Engineer: A proline in an exposed loop marks our site on Rpo4, a subunit of archaeal DNA-directed RNA polymerase. The binder is a nanobody, numbered sequentially along its chain.

The target sequence is: MEEEYVSLAEMKGLLEKEKAARGELNQEQQYSLGHASTFAKIDPAKVPALVKELMAIPMMSPFNAAKIADLQPTHLDDVRAIFAKERFSLPKEDAEKVLEIVRNHQ

The starting nanobody is: QVQLVESGGGVVQAGGSLRLSCAASGSLDNVLKMAWYRQAPGNVRRLVAAISIASGRANYEDSVRGRFTISRDNAENTVSLQMNSLKPEDTAIYYCNVSQITEDPLTFILSWGQGTQVTVSS

Predicted complex (target, then binder):
Amino acid sequence: MEEEYVSLAEMKGLLEKEKAARGELNQEQQYSLGHASTFAKIDPAKVPALVKELMAIPMMSPFNAAKIADLQPTHLDDVRAIFAKERFSLPKEDAEKVLEIVRNHQ
Amino acid sequence: QVQLVESGGGVVQAGGSLRLSCAASGSLDNVLKMAWYRQAPGNVRRLVAAISIASGRANYEDSVRGRFTISRDNAENTVSLQMNSLKPEDTAIYYCNVSQITEDPLTFILSWGQGTQVTVSS
């Protein structure tokens, strides 16, 4: 695995599972859990299915899928802003699919 | 694990064509898409073209759109990249990539080929 990005909701879920299994987290893990708990917009339990559907889109990266999970876009302009720095265009059909996927996992 | 074998690289004059091929074997469960990346000297590896397994749809980096075509042969588990109208800036190592997902725990697995050199001379 050369490159991986973890959403805030996914981070929250992973750290909560680790805390439950081990009884405590180290200092960096505790800070990360606090940050993720504060800012995650989606239930961690829903993130895996959301990212799975997003990753089927041809030019979708794990990084952008996690970013979509964090930002929960509701409009085409929001989706296009997420991809604004990319060296490819996301077709309207794929951007609409992103919105559909996000709505279905709320 | 997935094993990827690339072929078709080489040296070609500007304006020429090459066809890259990548044969995938091994544990191919839950493949989401297949793709080609490239890495030019001194640069990061970048996505060139990808094709979704479920939809069959393809998309491309802007600089190659209209010149490159990604295609897939389901029966052979092979992905190809037809590269036409080649330019010196297309010179790079081209890597085949397969994206898979596991379900428990949910994990994204990127499998890579060894790379094949494409050199476009002026």

How do they meet?

Analyst: That proline, target P58, lies against CDR1 and CDR2. CDR3 meets the preceding helix, while CDR2 and the framework reach the target's stretch from R87 to D94. All structures and binding changes here are computed predictions rather than measurements.

Engineer: Tell me plainly whether K33G, in CDR1, helps or harms binding.

Analyst: It harms predicted binding badly. K33 rests against target M55 and P58 and hydrogen-bonds to the backbone of M55, I57, P58 and M60. Its amine probably caps the carbonyls exposed where the helix ends. Glycine has no side chain to do that, and the variant has no reliable pose.

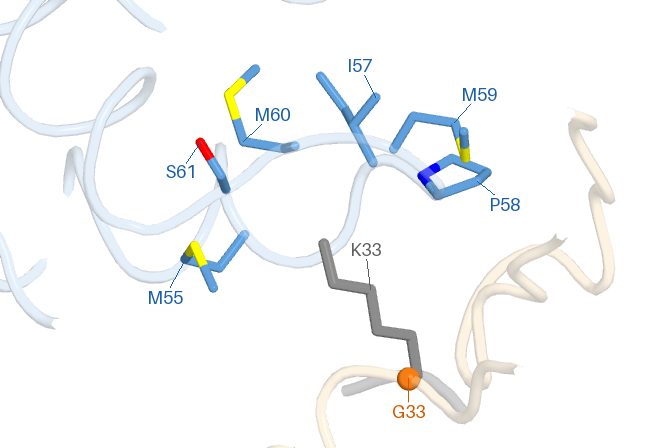
K33G laid onto the earlier pose, with the old side chain gray, the new residue orange and target residues, including M55, I57, P58 and M60, blue. Here and below, any dashes link polar atoms that lie close in one sampled model; the description keeps to bonds found in a majority of the models.

Engineer: How would R57K, in CDR2, change engagement with the target?

Analyst: It weakens predicted engagement. R57 lies against target E93 and forms salt bridges with E93 and D94, whereas lysine only grazes target P58. The charge is the same, so arginine's reach and broad guanidinium group seem to matter.

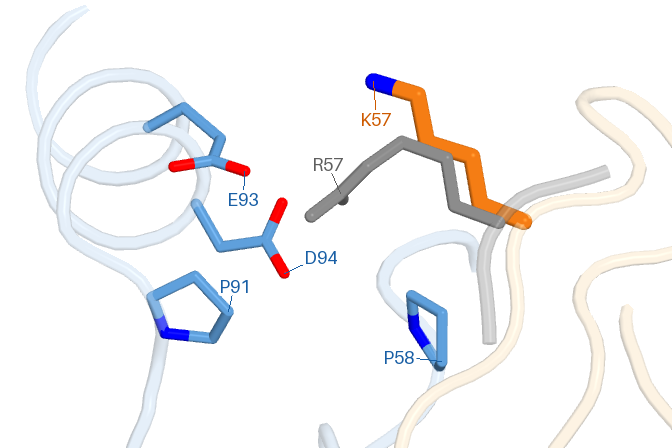
R57K with target P58, E93 and D94.

Engineer: Is the A58I variant, also in CDR2, going to bind worse?

Analyst: Yes, it is predicted to bind worse. Either residue only brushes target P58. Binder R57 gains contact with that proline and binder L32 loses target M55, but these changes don't clearly explain the result.

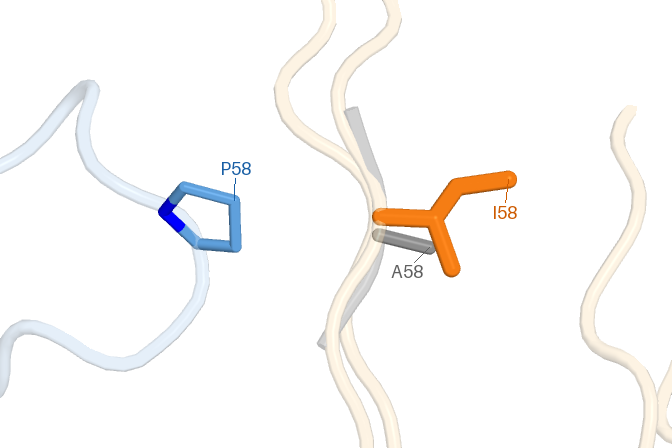
A58I with target P58.

Engineer: Does the K33L variant bind more tightly than the running best?

Analyst: No, far less tightly in the prediction, and its placement is uncertain. Leucine offers hydrocarbon but cannot donate lysine's hydrogen bonds to the target backbone, which suggests that bulk alone is insufficient here.

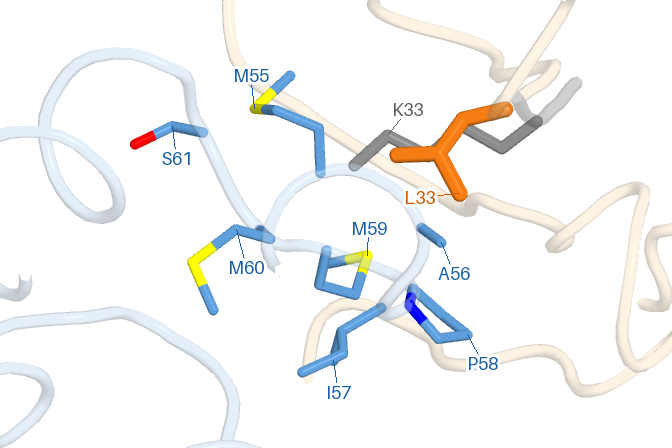
K33L with the target segment from M55 to S61.

Engineer: Would L110F, in CDR3, be preferred over the running best?

Analyst: Yes, it is expected to bind better, and it becomes the running best. Leucine only skims target M1 and E3, while phenylalanine settles against target M55. A broad ring against methionine's flexible, nonpolar side chain plausibly buries more hydrophobic surface.

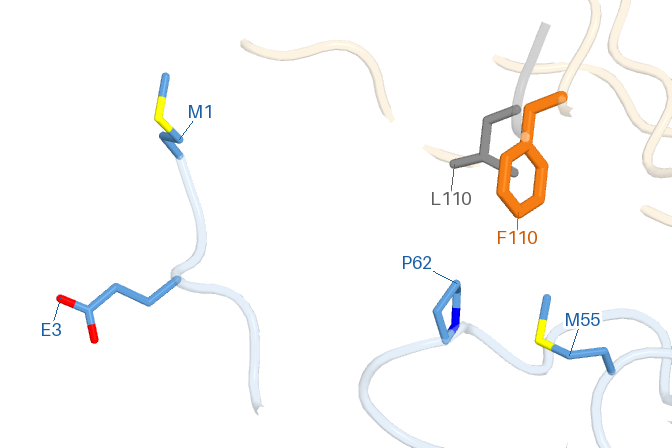
L110F with target M1, E3, M55 and P62.

Engineer: True or false: relative to the running best, S99K in CDR3 would favor binding.

Analyst: False; it strongly disfavors predicted binding and leaves no dependable pose. S99 has no lasting target contact, so there is no lost interaction to blame. A long, charged side chain may simply not fit there.

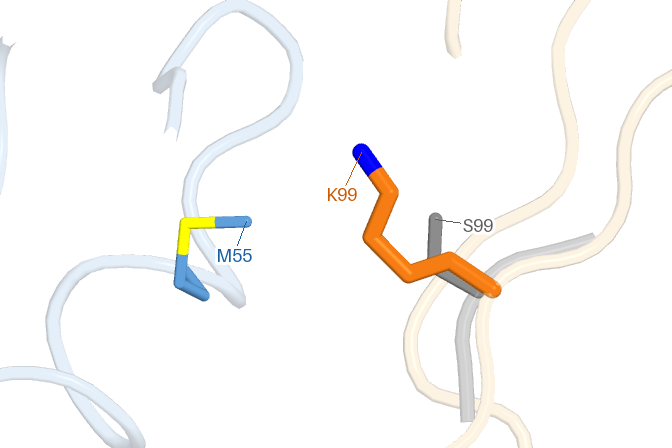
S99K with target M55.

Engineer: Does L32D, in CDR1, help or harm?

Analyst: It does great harm to modelled binding. L32 lies against target M55, whereas aspartate meets A56. Binder T107 gains a backbone hydrogen bond to target K52, but binder K33 loses its bond to target P58, and binder I101 and F108 part from target K52 and V51, respectively. A charge beside this nonpolar patch probably unsettles its neighbors.

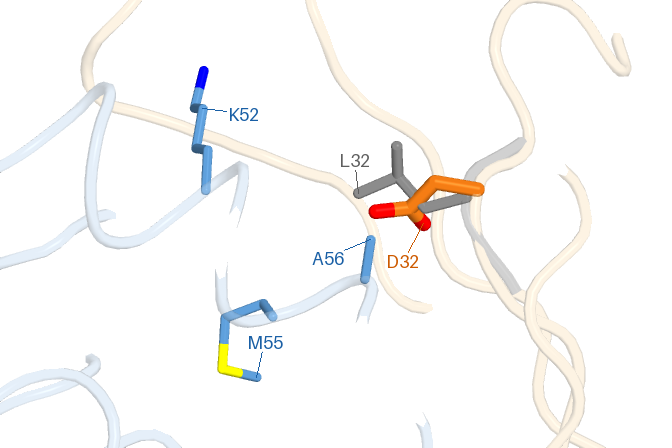
L32D with target K52, M55 and A56, the old binder laid onto the new pose.

Engineer: How would R57D change engagement?

Analyst: It weakens predicted engagement sharply, and no trustworthy arrangement emerges. Aspartate puts a negative charge where arginine pairs with target E93 and D94, likely turning attraction into repulsion.

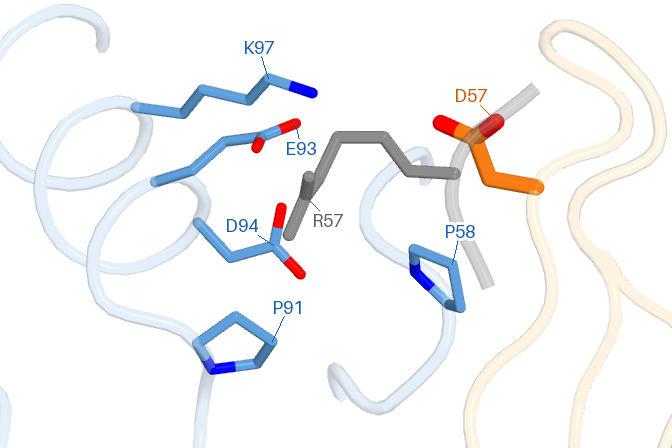
R57D with target E93, D94 and K97.

Engineer: Is the K33E variant going to bind worse?

Analyst: Yes, far worse by prediction, without a settled pose. The target carbonyls around K33 accept hydrogen bonds, and so does glutamate. Like glycine and leucine, it lacks the positive donor that this loop appears to need.

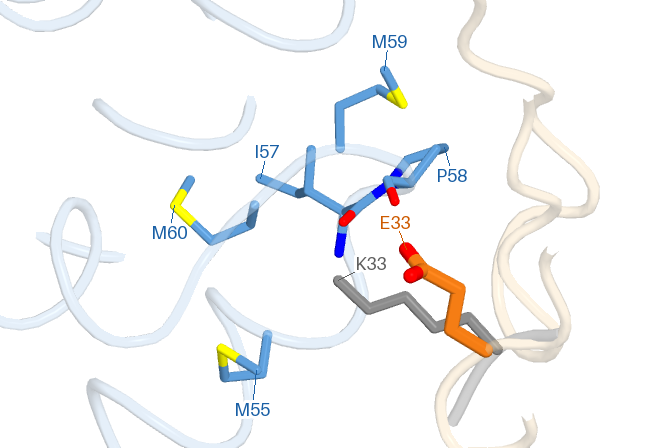
K33E laid onto the earlier pose, with target M55, I57, P58 and M60.

Engineer: Does the S52L variant, in CDR2, bind more tightly than the running best?

Analyst: No, less tightly, as modelled. Serine touches target P58 and hydrogen-bonds to the backbone of A56; leucine touches both but cannot make the bond. Binder R57 trades packing against target E93 for P58, and binder N59 loses its hold on target S89 and P91. The added bulk may displace the rest of CDR2.

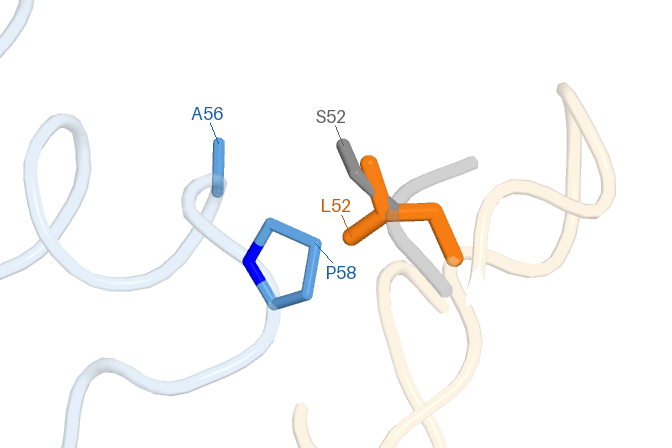
S52L with target A56 and P58.

Engineer: Would S52F be preferred over the running best?

Analyst: No, the running best is predicted to bind far better. The variant cannot be placed with confidence. Phenylalanine also lacks the hydroxyl that bonds to target A56 and is larger than leucine, consistent with there being little room beside target P58.

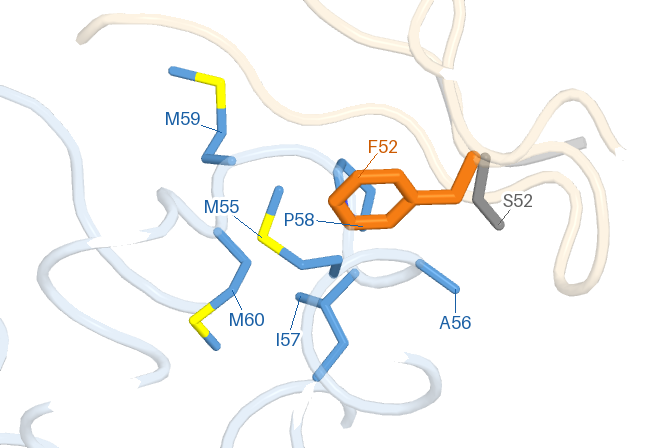
S52F laid onto the earlier pose, with target residues M55 to M60.

Engineer: True or false: N59T, in CDR2, would favor binding.

Analyst: False; computed binding is much poorer. Threonine keeps asparagine's contacts with target M59 and P91 but loses the hydrogen bond to the S89 backbone, perhaps for lack of reach. Binder D62 gains a bond to target S89, which apparently doesn't compensate.

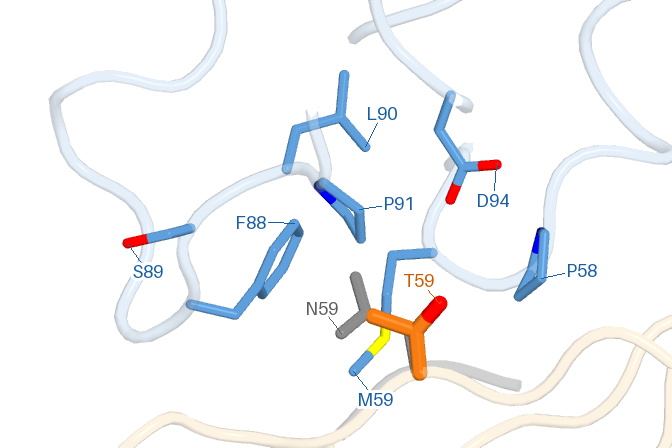
N59T with target M59, S89 and P91.

Engineer: Tell me plainly whether N59W helps or harms.

Analyst: It helps predicted binding and joins L110F in the running best. Tryptophan also gives up the bond to target S89, but it covers P58 and F88 as well as M59 and P91. That wider nonpolar contact probably repays the loss in a way threonine cannot. The pose shifts: binder R57 gains packing against target P58, and binder E103 against target K52, while binder D62 exchanges its backbone pairing with target R87 for a hydrogen bond to S89.

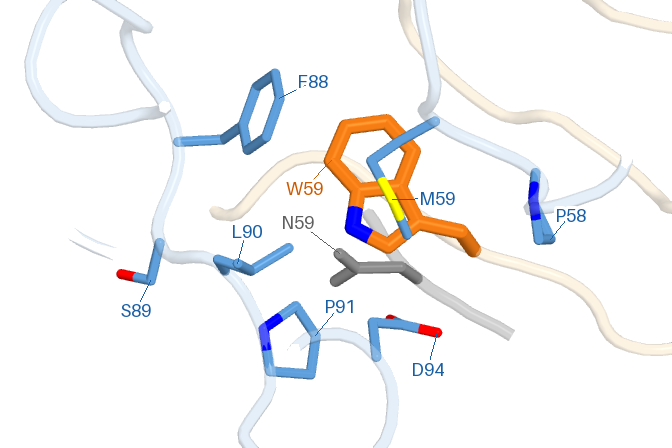
N59W with target P58, M59, F88 and P91.

Engineer: How would F108L, in CDR3, change engagement?

Analyst: It greatly weakens modelled engagement. In the running best, F108 pairs its backbone with target V6 and sets its ring against M11, V51 and M55. Leucine pairs with target Y5 instead and touches V51 and P62. Farther away, binder W59 loses target P91, and binder D62 loses its bonds to target S89. The ring seems to fill a hollow and keep the strands aligned.

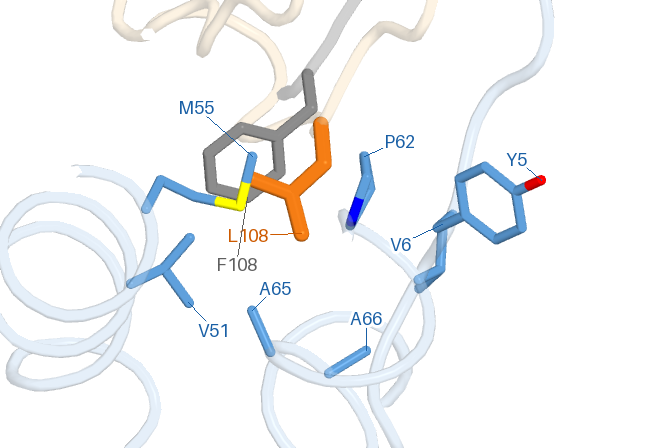
F108L with target Y5, V6, V51, M55 and P62.

Engineer: Is the S52E variant going to bind worse?

Analyst: Yes, it is expected to bind much worse, and no convincing pose appears. Glutamate replaces a small donor with a longer, negative side chain near the target A56 carbonyl. Taken with leucine and phenylalanine, this suggests a need for serine's size, its hydroxyl or both.

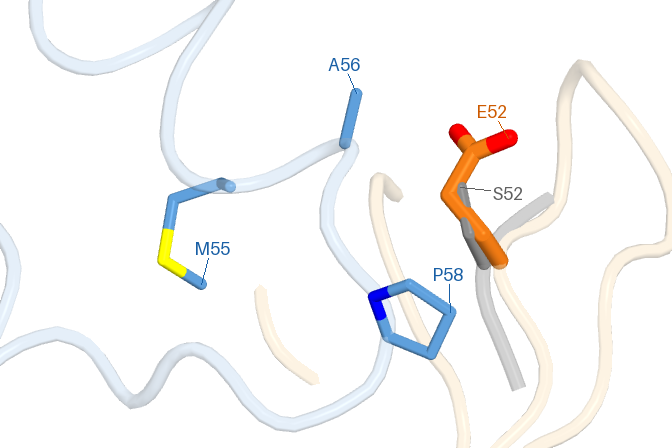
S52E with target M55, A56 and P58.

Engineer: Does the I101V variant, in CDR3, bind more tightly than the running best?

Analyst: Yes, more tightly in the prediction, so the mutation is carried forward with L110F and N59W. Valine keeps isoleucine's contact with target K52, and binder F108 now reaches that lysine too. Trimming the side chain may let CDR3 sit closer to the helix.

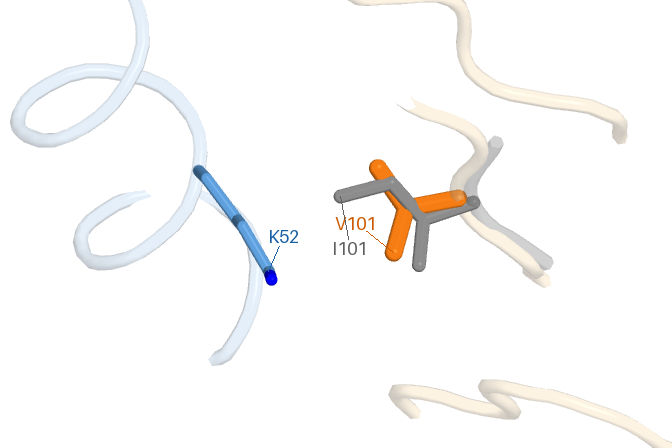
I101V with target K52.

Engineer: Would L106Q, in CDR3, be preferred for engaging the target?

Analyst: No, computed binding strongly favors the running best. L106 pairs its backbone with target L8 and nestles among L8, P48 and V51. Glutamine only grazes target E10 and P48. The pose moves, binder E103 loses target K52, and binder D62 loses its bond to the target S89 backbone. A polar amide seems poorly suited to anchoring CDR3 in this hydrophobic patch.

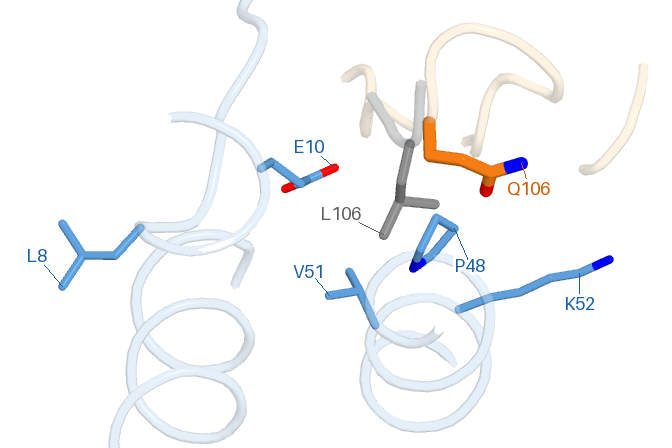
L106Q with target L8, E10, P48 and V51.

Engineer: True or false: E103D, in CDR3, would favor binding.

Analyst: False; predicted binding is about the same, and the running best keeps E103. The shorter aspartate retains the salt bridge with target K52 but no longer lies against it, while binder L106 gains contact with that lysine. The charge may matter more than the length.

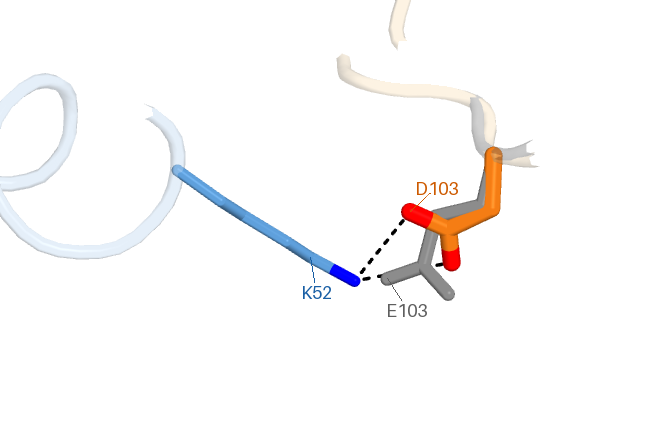
E103D with target K52.

Engineer: Does I109S, in CDR3, help or harm?

Analyst: It harms predicted binding. Both residues touch target Y5, which binder T102 now reaches as well. However, binder E103 loses its packing and salt bridge with target K52, and binder L106 loses target V51. Isoleucine's bulk against the tyrosine ring may help hold CDR3 in place.

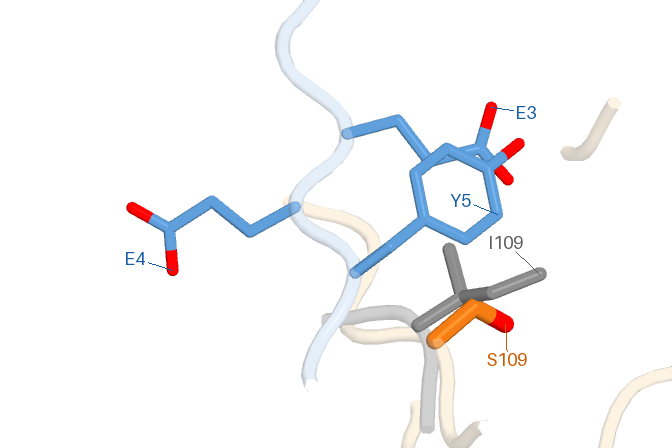
I109S with target E3, E4 and Y5.

Engineer: Which design comes out best overall?

Analyst: The one carrying N59W, I101V and L110F. It is predicted to bind far better than the starting nanobody, and its interface is modelled with confidence.

Its sequence is: QVQLVESGGGVVQAGGSLRLSCAASGSLDNVLKMAWYRQAPGNVRRLVAAISIASGRAWYEDSVRGRFTISRDNAENTVSLQMNSLKPEDTAIYYCNVSQVTEDPLTFIFSWGQGTQVTVSS

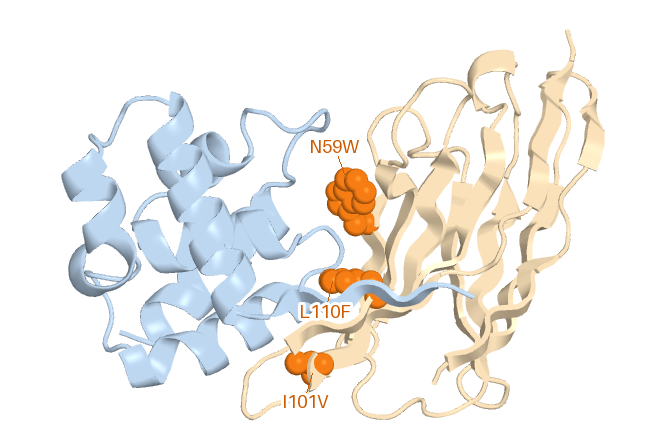
The final complex, with the target pale blue, the binder pale orange and the side chains changed by N59W, I101V and L110F as orange spheres.

Engineer: What does this target want from a binder?

Analyst: Around the target's P58 loop, the predictions favor well-placed hydrogen-bond donors: lysine at binder position 33 for the exposed carbonyls, and a small serine at 52. They favor arginine at 57 for target E93 and D94, and tryptophan at 59 across target P58, M59, F88 and P91. Binder D62 holds target S89 alongside, though no mutation tests it.

They also favor a CDR3 that runs along the target's N-terminal strand. In the final model, binder L106, F108, F110 and the framework's W112 pair their backbones with target L8, V6, E4 and E2, respectively. Nonpolar side chains cover the adjoining surface around target V51 and M55, with leucine preferred at binder positions 32 and 106 and phenylalanine at 108 and 110. Isoleucine at 109 suits target Y5, while valine at 101 and either acidic residue at 103 suit target K52.

The predictions disfavor removing the amine at binder position 33, enlarging 52 or 58, putting lysine at 99, and replacing R57, even with lysine. They also argue against giving up the hydrogen bond at 59 without adding packing, shrinking F108, and putting polar or charged side chains at 32, 106 or 109.